The binder covered a patch of the target, a YqcC-like domain-containing protein from Enterobacterales, where a largely hydrophobic helical surface carrying two arginines lay between two proline-containing loops. It was a nanobody (VHH), and it reached this patch mainly through CDR2 and CDR3.

Target sequence: MTLHQQVRQRLFDIEQAMRDAEIWQPQPPARAAFDSVEPFCIDTMEAQQWLQWILLPRMHALLDRDAPLPQRFALTPYFEEALPEAQALLQQLRQLDSLLGGEAHD

Starting binder sequence: EVQLVESGGGLVKPGGSLRLSCAASGFTFSSTSMAWFRQAPGKEREFVSAIIPGIFYFYARSVKGRFTISRDNAKNSLYLQMNSLRAEDTAVYYCAAIRPNTWDFTEEDVYYWGQGTLVTVSS

Structure prediction before any mutation:
């Protein structure tokens, strides 16, 4: 499988893990929440909202247009703190971090 | 008042290296997403690289593996290490503060621009 195919599969696995943990939402946040300039939209979204309504759609869009994929920072540390009981989801996030090229440093 | 001030541009031979700096003031640097853009003569300004703090680094395909974006929050500074420079890297390089959430890195995502620093790669 290509890197893009592996990343696409991981995004589907993340969605499934969110559904299994019952944190997948039927409605998006208010439109203004998407205007946040803070990392993870921490001032306007819960962690699961940012994952569902920012990360997943934006990653799918990058894959759809064959755009350069990001190098990983550290999705996992934020989600380990915000959603510590969602261990199946955290495992998928760790695998996505690993696929995107290891640890990044600011 | 927001300021982004680039420095480090100059003339360099092909295969050489330069390090660009961008000194930032007037906003909370450590949590702000930052990018480098460049504009070659006669061309549109194009995306080079971005940091979205705590999340991701991005690189344009043309510079990946040669350029490294970094920052130092204690100095409120953004950097671009440019290695293995080529003639096509000749451009004015701009520091920018960007919105973090679209990941398409167009000029519409930029809310503060720097003044630019010229990099010339020539024999």
């Amino acid at each position: 499988m290509t890197l893009h195919q592996q990343v696409r599969q991981r995004l589907f696995d993340i969605e499934q893990a969110m559904r299994d943990a019952e944190i997948w939402q039927p409605q998006p946040p208010a439109r203004a929440a998407f205007d946040s300039v803070e990392p993870f939209c921490i001032d306007t979204m819960e962690a699961q909202q940012w994952l569902q309504w920012i990360l997943l759609p934006r990653m799918h869009a990058l894959l759809d247009r064959d755009a350069p994929l990001p190098q990983r920072f550290a999705l996992t540390p934020y989600f380990e703190e915000a959603l510590p009981e969602a261990q199946a989801l955290l495992q998928q996030l760790r695998q996505l971090d690993s696929l995107l090229g290891g640890e990044a440093h600011d | 008042e927001v300021q982004l001030v680039e420095s480090g541009g100059g003339l360099v031979k092909p295969g050489g290296s330069l390090r660009l700096s961008c000194a930032a003031s007037g906003f909370t640097f450590s949590s702000t997403s930052m990018a480098w853009f460049r504009q070659a003569p006669g061309k549109e300004r194009e995306f080079v690289s971005a940091i979205i703090p705590g999340i991701f680094y991005f690189y344009a395909r043309s510079v990946k593996g040669r350029f490294t974006i970094s920052r130092d929050n204690a100095k409120n500074s953004l950097y671009l290490q440019m290695n293995s420079l080529r003639a096509e890297d000749t451009a004015v390089y701009y520091c920018a503060a960007i919105r973090p959430n679209t990941w398409d890195f167009t000029e519409e995502d930029v809310y503060y621009w720097g003044q630019g620093t010229l990099v010339t790669v020539s024999s």

All structures and effects here were computed rather than measured, with each outcome resting on a model's rating of the predicted interface. Residues are numbered sequentially along each chain, not by an antibody scheme. Each step made one mutation in the current lead, initially the starting binder, and was judged against it.

Step 1 was I55Q in CDR2, where the isoleucine had rested against the target's P39, F40 and W50 and shared a backbone hydrogen bond with F73. On this prediction, I55Q would make binding far weaker, and it was dropped. The model could not place the variant reliably. A polar amide was probably a poor match for that nonpolar cluster.

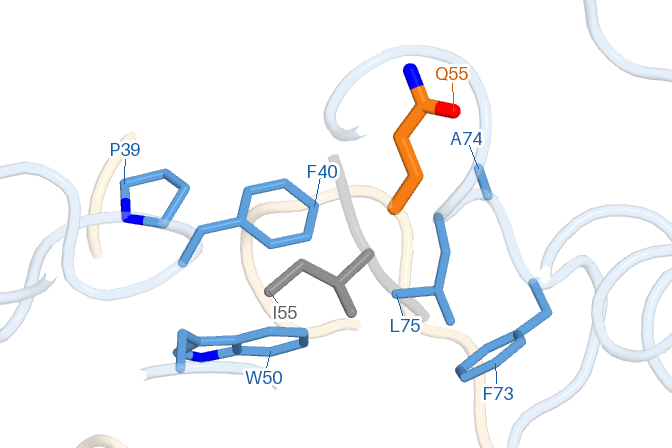
I55Q is shown with the old side chain in gray, the new one in orange, and target residues including P39, F40 and W50 in blue. Each close-up shows one of several predicted models, with close polar atoms joined by dashes; the text follows the consensus of the predictions, so the two can differ.

Step 2, Y57I, replaced a CDR2 tyrosine that lay against target F73 and hydrogen bonded to Q71, backbone to backbone. The mutation was expected to strengthen the complex, and the variant became the current lead. The isoleucine kept the Q71 bond and gained both packing and a backbone bond with target R72, while binder I55 added a backbone bond to target A74. A beta-branched residue may have favored the extended shape that such pairing needs.

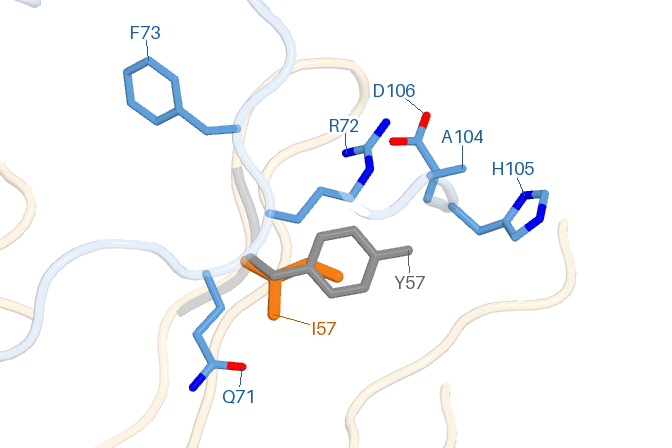
Y57I is shown beside target Q71, R72 and F73.

Step 3 made F56L next door, where the ring had touched target L55, P70 and F73. Predicted binding worsened, so the phenylalanine stayed. Leucine still reached P70 and F73 but lost L55, suggesting that the smaller side chain filled this hydrophobic space less well.

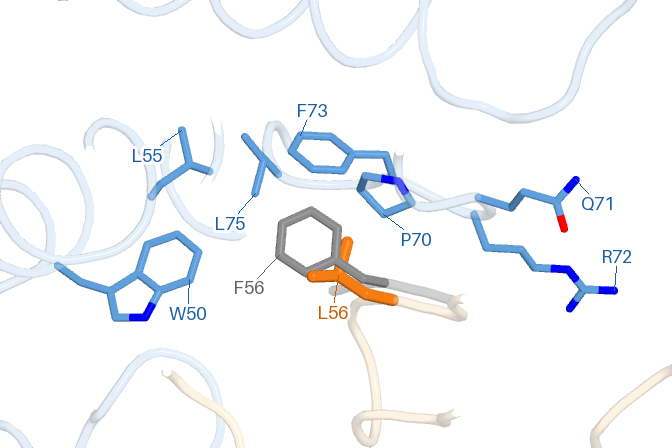
F56L is shown among target L55, P70, F73 and L75.

Step 4 moved to CDR3 with D104W, at an aspartate that only grazed target R65. As modelled, D104W would make binding much weaker, and it was discarded. No dependable pose emerged. The aspartate's marginal contact did not explain the loss, though a bulky, rigid indole may have been hard to accommodate.

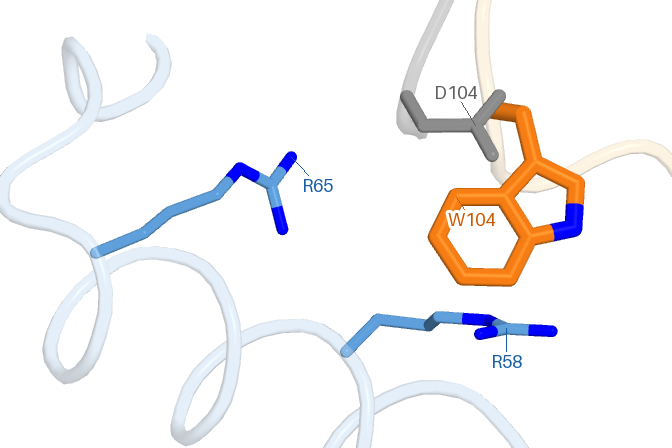
D104W is laid onto the earlier design's pose, near target R58 and R65.

Step 5, T102D, changed a CDR3 threonine whose backbone hydrogen bonded to target R58. The complex was expected to be stronger, and T102D joined Y57I in the current lead. The aspartate formed a salt bridge with R58 in place of the backbone bond. Charge pairing may have helped, but so may removing a branched side chain from this loop position.

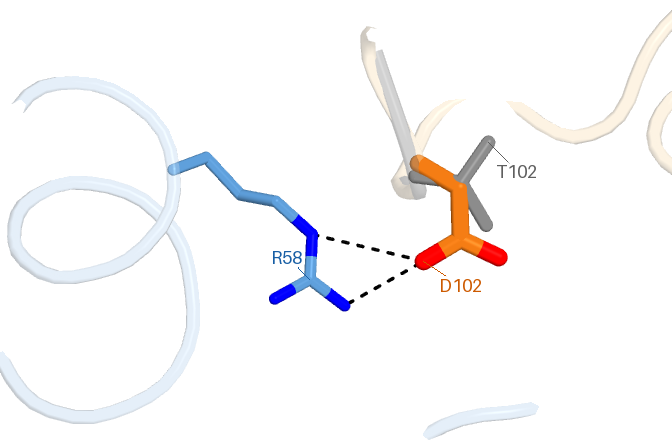
T102D is shown with target R58.

Step 6 was S31T in CDR1, where the serine sat at the fringe of target V37, E38 and P39. Computed binding held about level, and the serine was retained. Threonine settled against P39, presumably through its extra methyl group, but this peripheral contact seemed to add little.

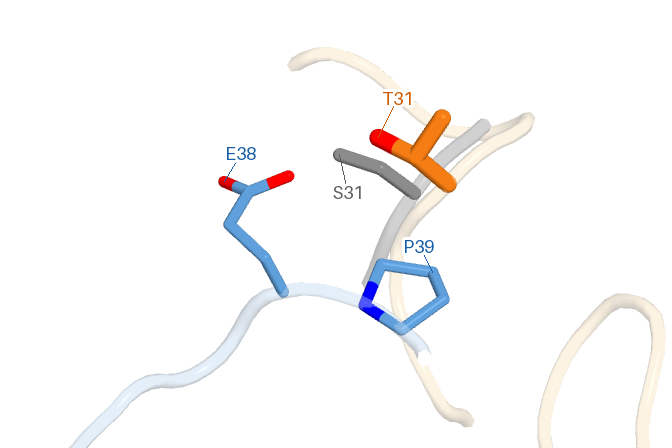
S31T is shown next to target E38 and P39.

Step 7, P53L, replaced a CDR2 proline that lightly brushed target P39. On this prediction, the mutation would make binding far weaker, and it was not kept. Leucine made fuller contact with P39, and binder F58 reached target L69. However, binder I55 lost its backbone bond to target A74, and framework R61 came off target P68. The proline probably maintained a loop shape worth more than the added packing.

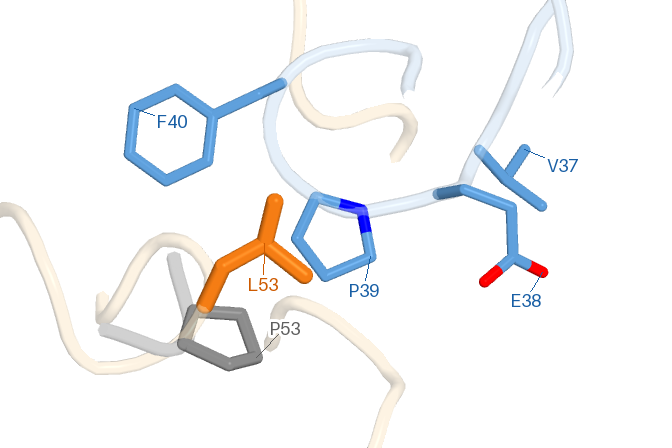
P53L is shown against target V37, E38, P39 and F40.

Step 8 made W103L in CDR3. The tryptophan had spread across target L55, R58, M59 and L62, with its backbone hydrogen bonded to R65. W103L was expected to weaken the complex greatly, and it was set aside. The variant had no trustworthy placement. Although hydrophobic, leucine was likely too small to cover the helical surface as the indole had.

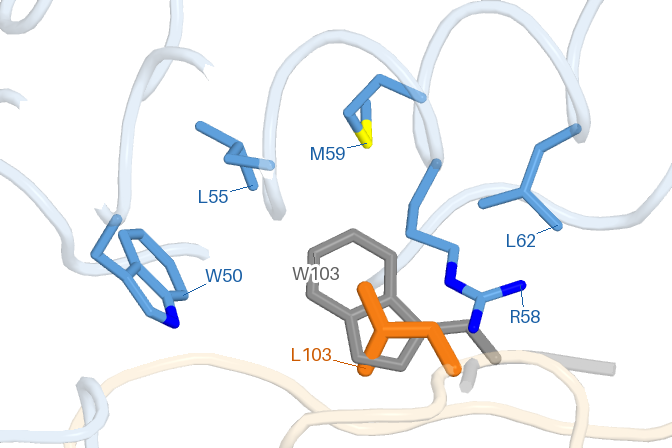
W103L is shown with target L55, R58, M59 and L62.

Step 9, N101T, altered a CDR3 asparagine that touched target I54, hydrogen bonded to the backbone of S36, and bonded to R58 through its own backbone. Modelled binding worsened, and the asparagine remained. Threonine preserved only the R58 bond, probably because it lacked the reach and the amide needed for the other contacts.

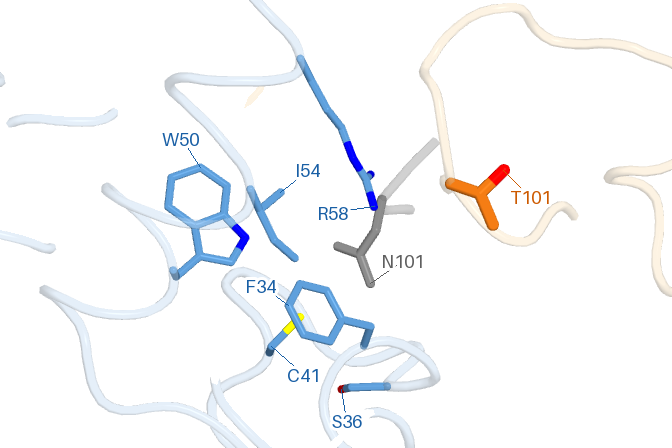
N101T is shown among target F34, S36, I54 and R58.

Step 10 was P100H, at the CDR3 proline that leaned on target V37. By the model's account, P100H would make binding weaker, so the current lead stood. Histidine left V37 and only skimmed target R58. In CDR2, I55 lost its bond to target A74, while F56 and I57 lost their packing with target F73 and R72, respectively. Such distant losses suggested that the whole binder had shifted.

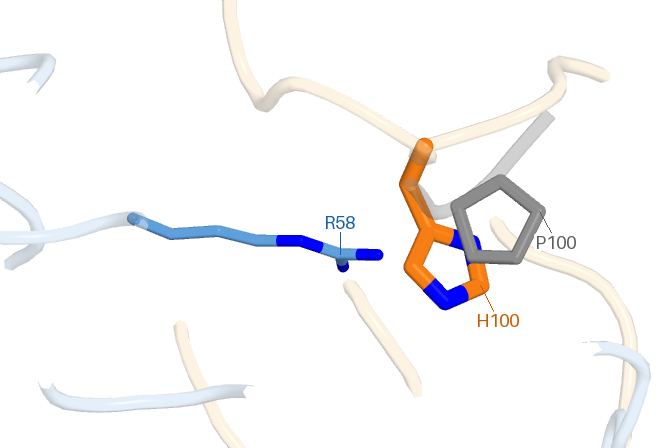
P100H is shown near target R58, with the old binder laid onto the new pose.

Step 11 returned to CDR2 with F56R, where the ring now contacted target P70, F73 and L75. The mutation was expected to weaken the complex severely and was rejected. The model found no convincing arrangement. Burying a charge among nonpolar residues would be costly, and together with F56L this pointed to a need for a large hydrophobic side chain.

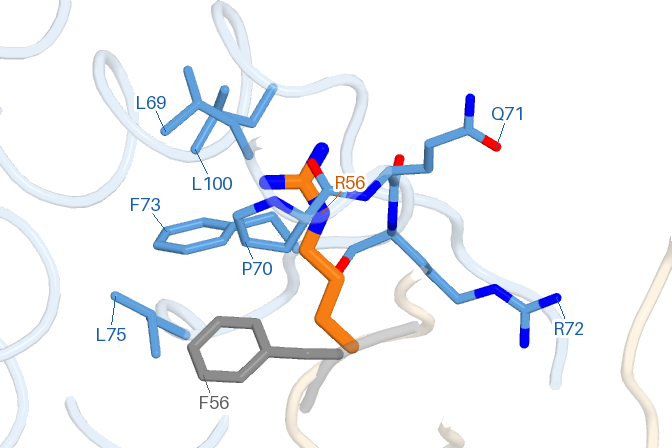
F56R is laid onto the earlier design's pose, among target residues including P70, F73 and L75.

Step 12, D104R, reversed the charge of the CDR3 aspartate at the edge of target R65. Predicted binding held, and the current lead was unchanged. Arginine was just as marginal a neighbor of R65, so charge appeared to matter little here.

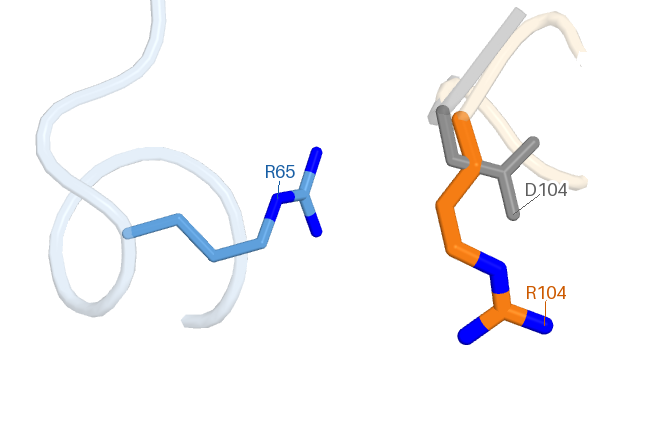
D104R is shown with target R65.

Step 13 made F58Y, adding a hydroxyl to a CDR2 ring that sat against target P70. On this prediction, F58Y would make binding far stronger, and it was carried into the current lead. The tyrosine hydrogen bonded to the backbone of target P68 and nestled against L62, P68, L69 and P70. Binder D102 also gained a backbone bond to target R58. The hydroxyl probably anchored the ring where it could engage both helix and loop.

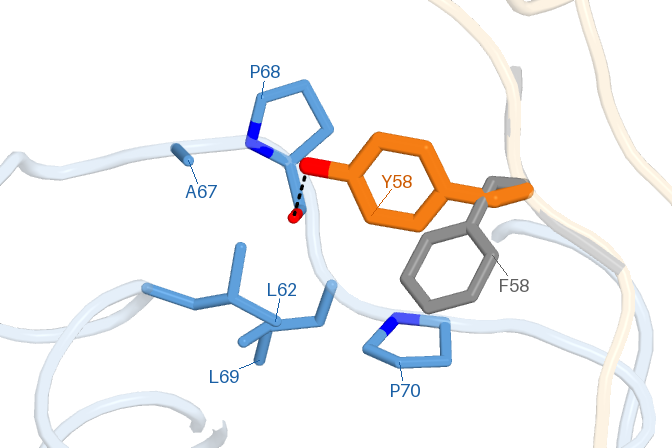
F58Y is shown among target L62, P68, L69 and P70.

Step 14, S31A, removed the hydroxyl from the CDR1 serine bordering target V37, E38 and P39. It was expected to leave the complex essentially unchanged and was not adopted. Alanine kept the same faint contacts, implying that the hydroxyl contributed little.

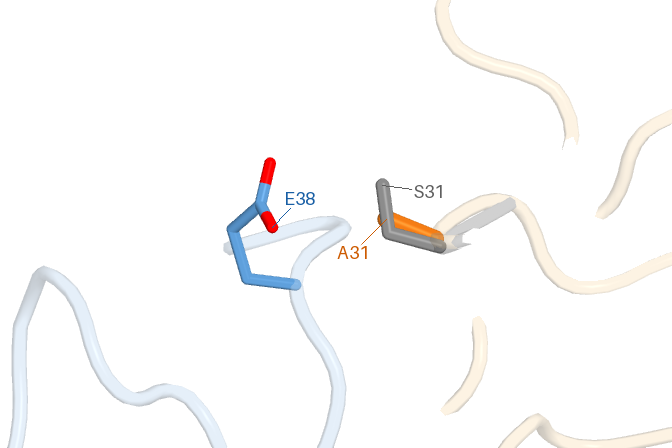
S31A is shown beside target E38.

Step 15 was D104E, which lengthened the acidic CDR3 side chain just within reach of target R65. Computed binding stayed about the same, and the aspartate was kept. Glutamate still scarcely met R65. Binder W103 picked up target L62 while binder D102 lost its salt bridge to target R58, so these changes either offset each other or mattered little.

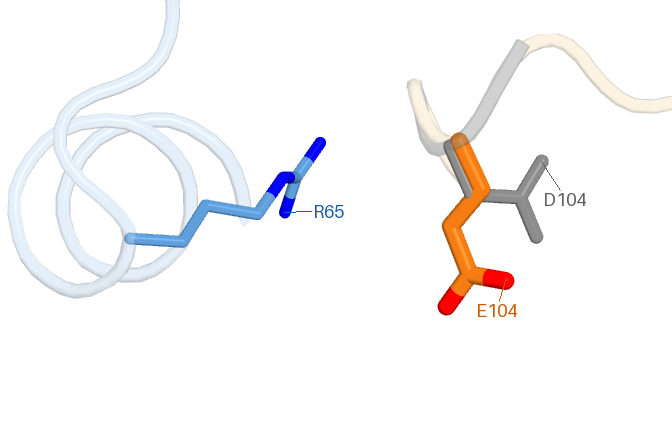
D104E is shown near target R65.

Step 16, G54S, added a side chain to a CDR2 glycine in glancing contact with target F40 and A74. As predicted by the model, binding would be little different, and the glycine stayed. Serine engaged those residues no more closely, so there seemed to be room for a small group but nothing for it to gain.

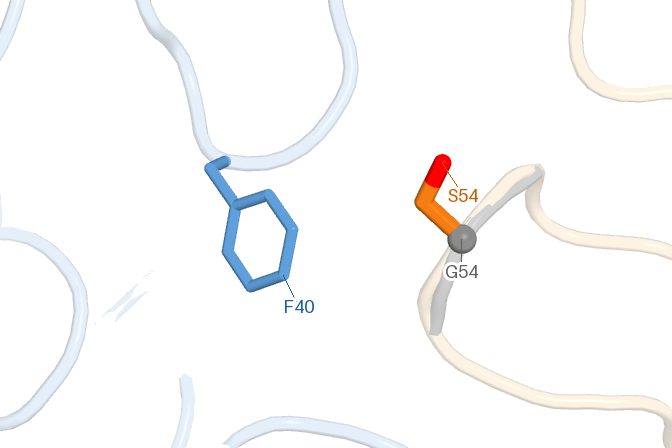
G54S is shown next to target F40.

Step 17 made D104K, again replacing the aspartate on the outskirts of target R65. The complex was expected to be about as strong, and the current lead stood. Lysine remained peripheral to R65, and binder W103 gained contact with target L62 without evident benefit. Flexible side chains of either charge appeared acceptable where tryptophan had not been.

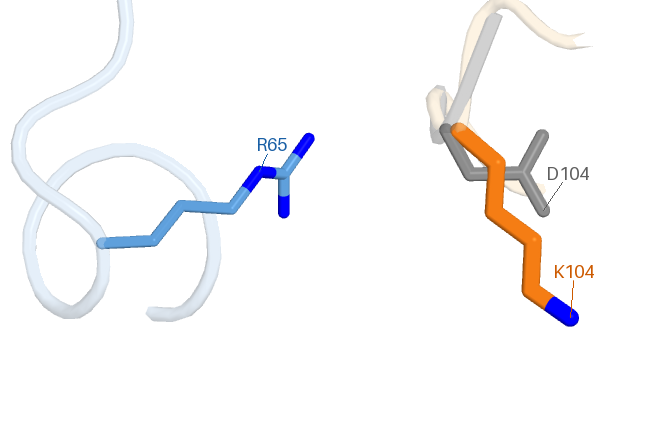
D104K is shown alongside target R65.

Step 18, I57G, stripped the side chain from the CDR2 isoleucine that lay on target R72 and shared a backbone bond with Q71. Modelled binding worsened sharply, and the isoleucine was retained. The variant could not be positioned with confidence. Glycine can make the same backbone bond, so lost packing and greater flexibility were the likelier causes.

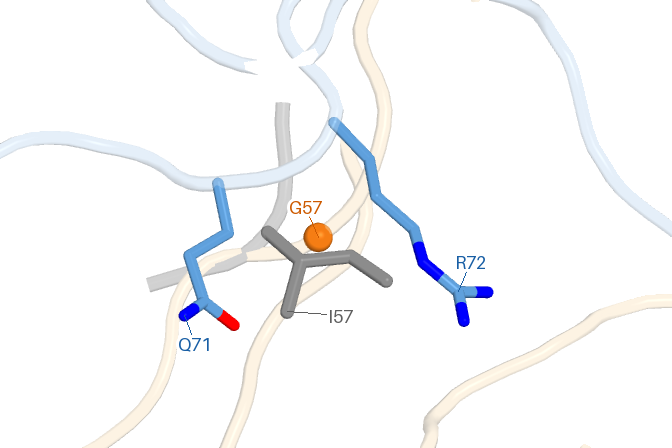
I57G is shown with target Q71 and R72.

Step 19 was D102S, at the CDR3 aspartate that held target R58 by both a salt bridge and a backbone hydrogen bond. On this prediction, D102S would make no appreciable difference to binding, and the aspartate remained. Serine kept only the backbone bond, while binder W103 gained contact with target L62. The salt bridge therefore looked dispensable in this background, and the earlier gain from T102D may have owed as much to losing threonine as to adding charge.

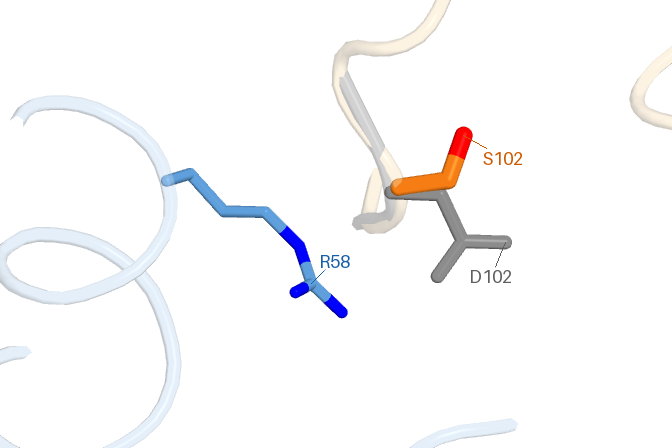
D102S is shown beside target R58.

The best design overall carried Y57I, T102D and F58Y. It was predicted to bind far better than the starting binder, and its interface was modelled with confidence.

Final binder sequence: EVQLVESGGGLVKPGGSLRLSCAASGFTFSSTSMAWFRQAPGKEREFVSAIIPGIFIYYARSVKGRFTISRDNAKNSLYLQMNSLRAEDTAVYYCAAIRPNDWDFTEEDVYYWGQGTLVTVSS

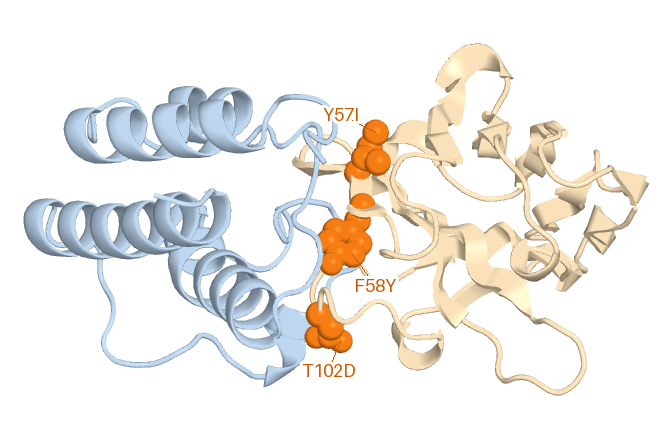
The whole final complex is shown with the target in pale blue, the binder in pale orange, and the side chains changed by Y57I, F58Y and T102D as orange spheres.

Taken together, the predictions favored a binder whose CDR2 combined hydrophobic packing with hydrogen bonds to the target's backbone. That meant nonpolar I55 against target P39, F40 and W50, a large hydrophobic ring at binder position 56, and beta-branched I57 along target Q71 and R72. The largest predicted gain came from binder Y58, which both packed and hydrogen bonded at target P68. In CDR3, the predictions favored the broad ring of W103 on the target's helical surface and the amide of N101 reaching the backbone of target S36. At binder position 102, aspartate beat threonine, and serine later did about as well as aspartate.

The predictions argued against replacing binder P53 or P100, putting polar or charged groups at 55 or 56, shrinking 56 or 103, and placing threonine at 101, glycine at 57 or tryptophan at 104. Small substitutions at binder positions 31 and 54, and either charge at 104, were tolerated but brought no predicted gain.